# Interface edits in a minibinder against a putative acetyltransferase

The binder covers a patch on a putative acetyltransferase from Actinomycetes where strands rich in leucine and other nonpolar residues lie beside the alanine-rich end of a helix. Aspartates, serines and an arginine form a polar border.

Target sequence: MITVAPCPPDRVEWLVRLLTGYHLATEAEKGAPVPDPSGLPERYRREVLDPLGSFADSLVLLASTVDEPVGCVVLTADGELKRLWVDPDWRGKGVARQLTEAAVRAAGSAVRLSVWDWRTDAIGLYRRLGFREVESWDERAGMVCFRLDPPR

Starting 91-residue minibinder: MSFKFTPVLAGGSRRFLSMGNKVLNANVVDGKLVIYLINFDDLDKPEKLLEIDVENFSEEEKEELQEIVDELFERAKREGIEEIKKLIKGL

A model of the two together, with the target as the first chain:
Amino acid sequence: MITVAPCPPDRVEWLVRLLTGYHLATEAEKGAPVPDPSGLPERYRREVLDPLGSFADSLVLLASTVDEPVGCVVLTADGELKRLWVDPDWRGKGVARQLTEAAVRAAGSAVRLSVWDWRTDAIGLYRRLGFREVESWDERAGMVCFRLDPPR
Amino acid sequence: MSFKFTPVLAGGSRRFLSMGNKVLNANVVDGKLVIYLINFDDLDKPEKLLEIDVENFSEEEKEELQEIVDELFERAKREGIEEIKKLIKGL
Repeated sequence: MITVAPCPPDRVEWLVRLLTGYHLATEAEKGAPVPDPSGLPERYRREVLDPLGSFADSLVLLASTVDEPVGCVVLTADGELKRLWVDPDWRGKGVARQLTEAAVRAAGSAVRLSVWDWRTDAIGLYRRLGFREVESWDERAGMVCFRLDPPR
Repeated sequence: MSFKFTPVLAGGSRRFLSMGNKVLNANVVDGKLVIYLINFDDLDKPEKLLEIDVENFSEEEKEELQEIVDELFERAKREGIEEIKKLIKGL
């Protein structure tokens, strides 16, 4: 049984593992693979090594079983959904949808995000959940931006 | 490690406090300050603890209310979210 809840402080090692997976995969997709977190750009390395500090003002949700981490997502204080990640061994079980829906419910207002345009599975999920593409606020080429207003 | 937190009542970001499976959320939506308690054991039953129309507040009134909100969140960290529900009902 997979549950979604705020990441407890005594499970920070699970969050480190998930964010490591996220950032290593993302760098490899951009064509710059690194073998471990020490090779990440400084801003991402800091995030992986101290996620509670990096996301102190954010809501960090953890999807897990009783024994292992499955996925995570971060909802920042300014309403941005970031770092949606599901462990590859747990893909195809609706976990990303569960995490995103929980974050949206916890937000209580509009949620926005940016996503690389090659992440077609994630974009498909966001569209199915009612996110609509909006003018990009992200300066990086290849980023598309979405917004969801919560139901009333 | 420095936390940057735009005050909610200055048109800024939400404030979250998570403790266990519960999250306290302060936000301004449609000119109203709203404080929600969200229980991740039962996401279908969020609890609205406070709703104050702040659309016509002066900047001084917003600053004063922001200080109260900040103190409520700091007290929730020290004393638990359930104790804060009592304090809010007393407002």

Binder Phe16 rests against target Ser58, Leu59 and Leu75, and binder Phe40 against target Ala5, Pro6 and Leu61. The binder's Arg14, Asn25 and Asn27 hydrogen-bond around the end of the helix, and its Asp44 forms a salt bridge with target Arg105.

All structures and binding effects here are model predictions, and experiments might show otherwise. Each variant is built on and compared with the current lead, initially the starting design. Edits always refer to the binder.

## 1. F16L+N25A

F16L+N25A appears to impair predicted binding severely. Leucine removes the aromatic ring lying on target Leu59 and Leu75, and alanine cannot reproduce the asparagine's hydrogen bonds to the backbone of target Ala106 and Ala107. The variant cannot be placed reliably, so either loss may matter.

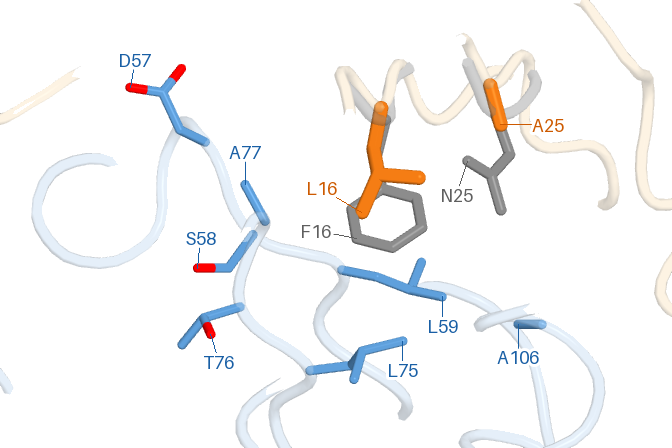
F16L+N25A near target Leu59, Leu75 and Ala106, with old side chains gray, new ones orange and target residues blue. In every panel, a dashed line is a polar contact in that particular model; only those that persist from model to model count as bonds in the text.

## 2. F3M+F40E

Here F3M+F40E is examined, and modelled binding is greatly diminished. Binder Phe3 has no lasting target contact, whereas F40E puts a carboxylate where a ring meets target Ala5, Pro6 and Leu61. Burying that charge is plausibly costly, although no dependable complex emerges to confirm it.

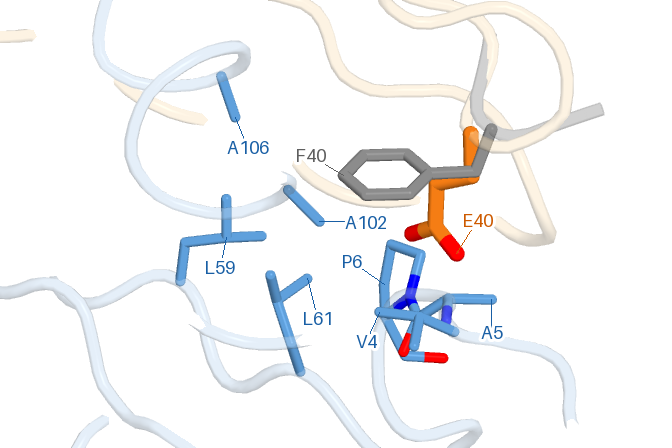
F40E, overlaid on the earlier pose, near target Ala5, Pro6 and Leu61.

## 3. F3K+N25K

Computed binding after F3K+N25K is on par with that of the current lead. Like asparagine, binder Lys25 donates hydrogen bonds to the backbone of target Ala106 and Ala107, while binder position 3 still makes no persistent contact. Neither edit is retained.

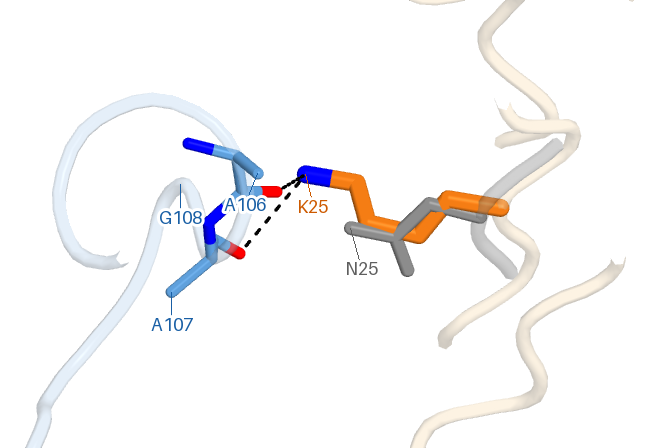
N25K beside target Ala106, Ala107 and Gly108.

## 4. F3R+V29E

The F3R+V29E variant is predicted to bind more tightly and becomes the current lead. Binder Arg3 finds no stable partner, binder Glu29 only grazes target Gly108 and Ser109, and binder Asn27 loses its hydrogen bond to that serine. These contacts do not explain the gain.

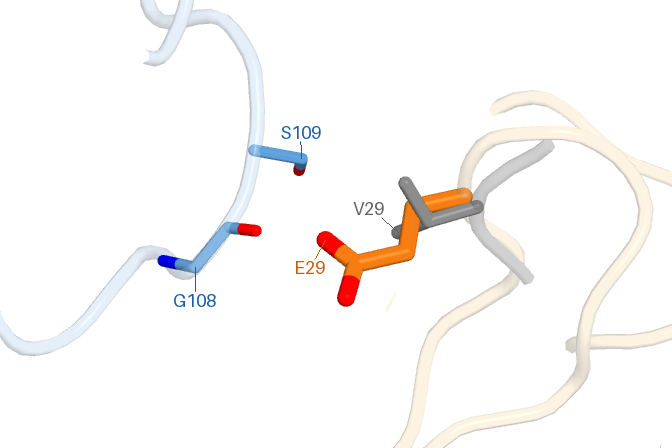
V29E beside target Gly108 and Ser109.

## 5. E29R+F40R

E29R+F40R appears to weaken modelled binding sharply, leaving no trustworthy placement. E29R reverses a peripheral charge, and F40R replaces the ring facing target Pro6 and Leu61. Together with variant 2, this suggests that the nonpolar patch disfavors charge of either sign.

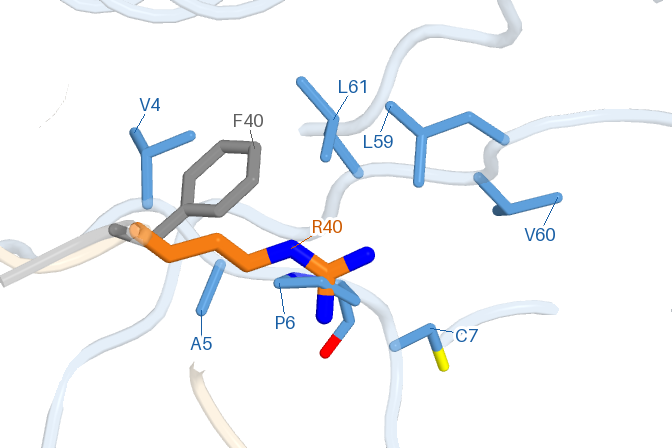
F40R, overlaid on the earlier pose, near target Ala5, Pro6 and Leu61.

## 6. R14K+N25A

With R14K+N25A, predicted binding is essentially unaffected. Binder Lys14 keeps the hydrogen bonds to target Ala77 and Ser109 but not those to target Ala107 and Ala110. Binder Ala25 gives up the backbone of target Ala106 and Ala107, where binder Tyr36 now hydrogen-bonds, perhaps compensating. The current lead stands.

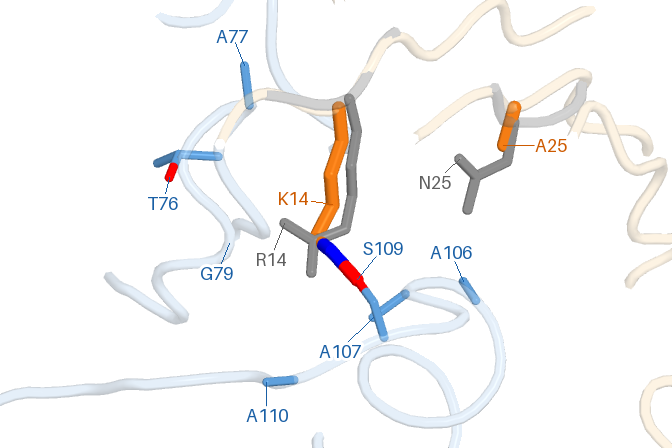
R14K+N25A near target Ala77, Ala106, Ala107 and Ser109.

## 7. S18E+L43I

Expected binding after S18E+L43I is worse than that of the current lead. Binder Glu18 adds contact with target Leu59 and a hydrogen bond to the backbone of target Val60, and binder Ile43 reaches target Arg105 as well as Ala102. The cost of stripping water from a carboxylate in nonpolar surroundings may outweigh these additions.

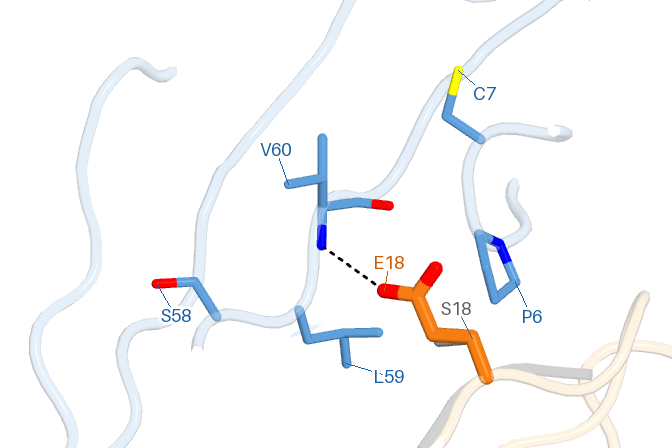
S18E near target Pro6, Leu59 and Val60.

## 8. R14D+D44Q

The R14D+D44Q variant is computed to bind more loosely. Binder Asp14 still hydrogen-bonds to target Ala77 and Ser109 but no longer to target Ala107 and Ala110. Neutral Gln44 on the binder forfeits the salt bridge with target Arg105. Either edit could be responsible.

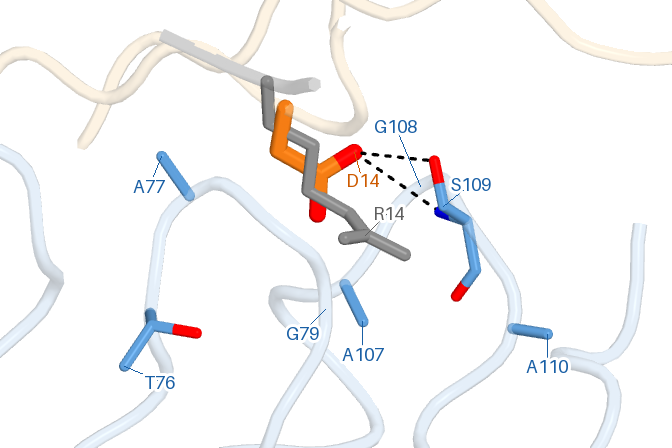
R14D near target Ala77, Ala107 and Ser109.

## 9. R14K+F16L

R14K+F16L appears to reduce predicted binding greatly. Binder Leu16 still meets target Leu59 and Leu75 but misses target Ser58, and binder Lys14 makes no side-chain hydrogen bonds to the target. Since R14K is tolerated in variant 6, loss of the broad aromatic face is the likelier cause, though it is not isolated.

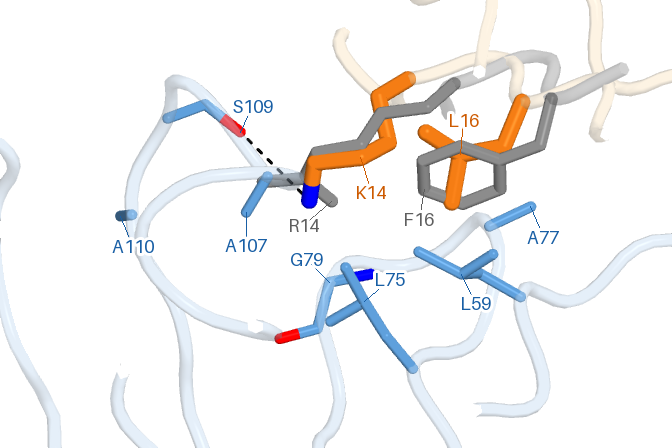
R14K+F16L near target Leu59, Leu75, Ala77 and Ala107.

## 10. G12Y+D44H

Here G12Y+D44H is examined, and computed binding is diminished. Binder Tyr12 merely brushes target Asp78 despite its bulk, while binder His44 leaves only a glancing contact in place of the salt bridge to target Arg105. As in variant 8, the missing charge pair may contribute.

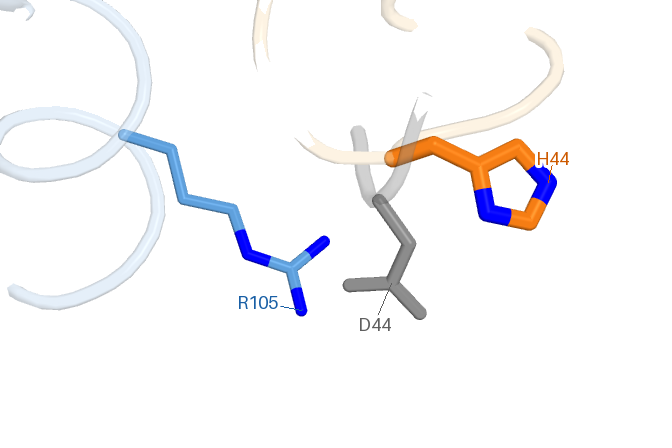
D44H beside target Arg105.

## 11. E29Y+L43I

Modelled binding after E29Y+L43I falls below that of the current lead. Binder Tyr29 settles against target Ser109 and Pro150, and binder Ile43 again adds target Arg105. The extra contacts do not account for the decline. L43I is shared with variant 7, so its altered branching is also a suspect.

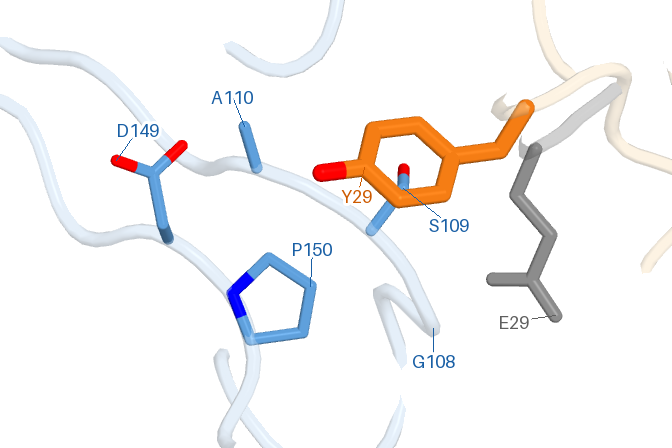
E29Y near target Ser109 and Pro150.

## 12. T6K+R14I

The T6K+R14I variant is expected to bind more tightly, and both edits are carried forward. Binder Lys6 forms a salt bridge with target Asp78, where threonine had no regular partner. Binder Ile14 trades arginine's side-chain hydrogen bonds for nonpolar contact with target Ala107, keeping the backbone bond to target Ala77. The gain could come from the charge pair, the packing or both.

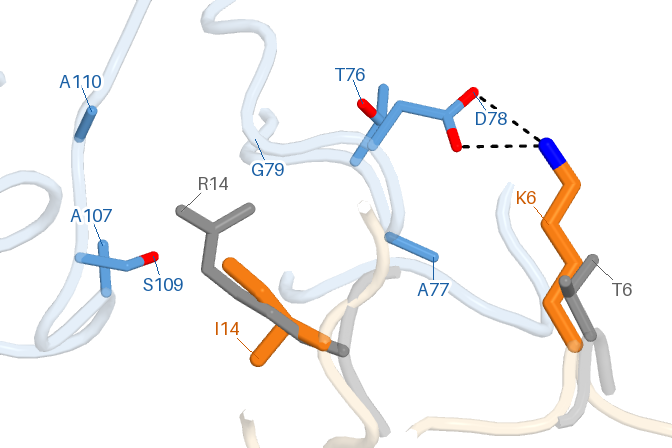
T6K+R14I near target Ala77, Asp78 and Ala107.

## 13. F5H+D41E

F5H+D41E appears to leave predicted binding about the same. Binder His5 hydrogen-bonds to target Asp57, which phenylalanine simply leans on, possibly an even exchange. Binder position 41 has no consistent contact with either acidic side chain. The edits are not kept.

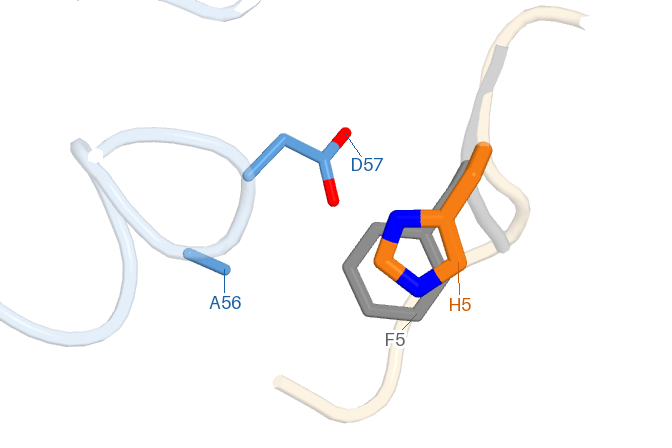
F5H beside target Ala56 and Asp57.

## 14. F16S+F40Y

With F16S+F40Y, modelled binding is much diminished, and the binder adopts a different pose. Its Ser16 now meets target Glu29 and Trp118, and its Tyr40 meets target Ala25, Glu29, Trp85 and Pro88. Removing one ring and adding a hydroxyl to the other probably spoils the fit to the original nonpolar patch.

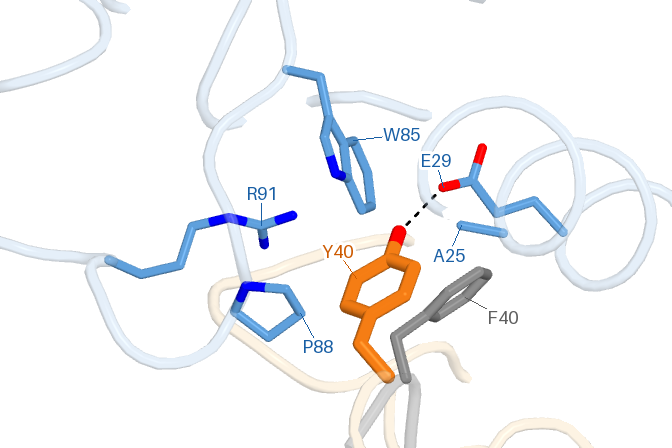
F40Y, with the old binder overlaid on the new pose, near target Ala25, Glu29, Trp85 and Pro88.

## 15. K6Y+Y36Q

Computed binding after K6Y+Y36Q roughly matches that of the current lead, which stays in place. Binder Tyr6 lies against target Asp57 and Ala77, which may offset the lost salt bridge to target Asp78. Binder Gln36, like the tyrosine before it, only skims target Gly108.

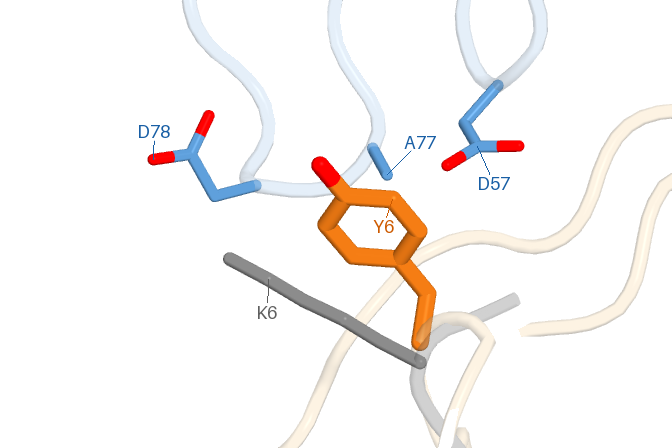
K6Y near target Asp57, Ala77 and Asp78.

## 16. G12L+V23I

The G12L+V23I variant is predicted to bind far more loosely. Binder Ile23 touches target Pro6 as well as Leu59, while binder Leu12 loses glycine's light contacts. The binder's Phe5, Lys6 and Phe16 part from target Asp57, Asp78 and Ser58, respectively. Added bulk or reduced loop flexibility may displace this side of the interface.

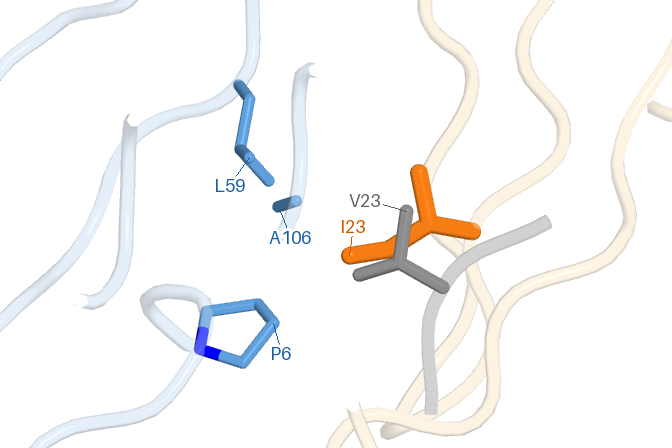
V23I near target Pro6, Leu59 and Ala106.

## 17. N25W+D44R

N25W+D44R appears to impair computed binding heavily. Tryptophan may crowd the helix end where asparagine hydrogen-bonds, and D44R sets a like charge opposite target Arg105. Without a credible bound structure, both explanations remain tentative.

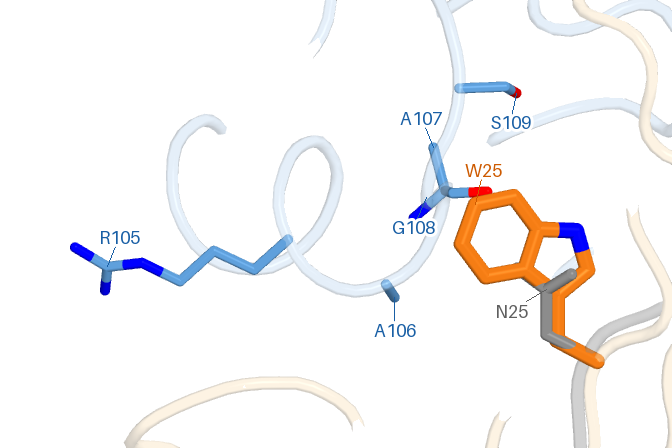
N25W, overlaid on the earlier pose, near target Ala106, Ala107 and Gly108.

## Final design and target preferences

The best design is variant 12, carrying F3R+T6K+R14I+V29E. Its predicted binding is far better than that of the starting design, and its interface is modelled with confidence.

Final sequence: MSRKFKPVLAGGSIRFLSMGNKVLNANVEDGKLVIYLINFDDLDKPEKLLEIDVENFSEEEKEELQEIVDELFERAKREGIEEIKKLIKGL

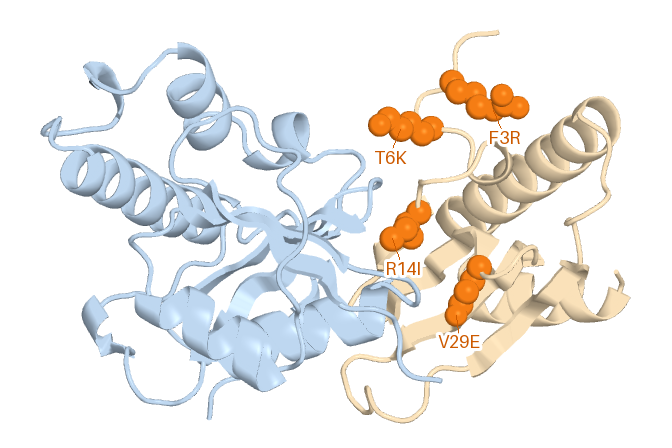
The final complex, with the target pale blue, the binder pale orange and side chains that differ from the start as orange spheres.

Because edits come in pairs, preferences at single positions are inferred. The predictions favor phenylalanine at binder positions 16 and 40, covering target Pro6, Leu59, Leu61 and Leu75; every variant replacing either ring fares far worse. At the border, they favor complementary charges, with binder Asp44 opposite target Arg105 and binder Lys6 opposite target Asp78, although tyrosine also seems acceptable in place of that lysine.

Binder position 14 bonds to target Ala77 through its backbone and accommodates isoleucine, so it need not be charged. Binder position 25 suits a hydrogen-bond donor for the helix end, a role that binder Tyr36 may be able to take over. The predictions argue against charge facing the nonpolar patch, loss of the acid at binder position 44, and added bulk at binder positions 12 and 23 together. Extra contacts alone do not ensure better predicted binding.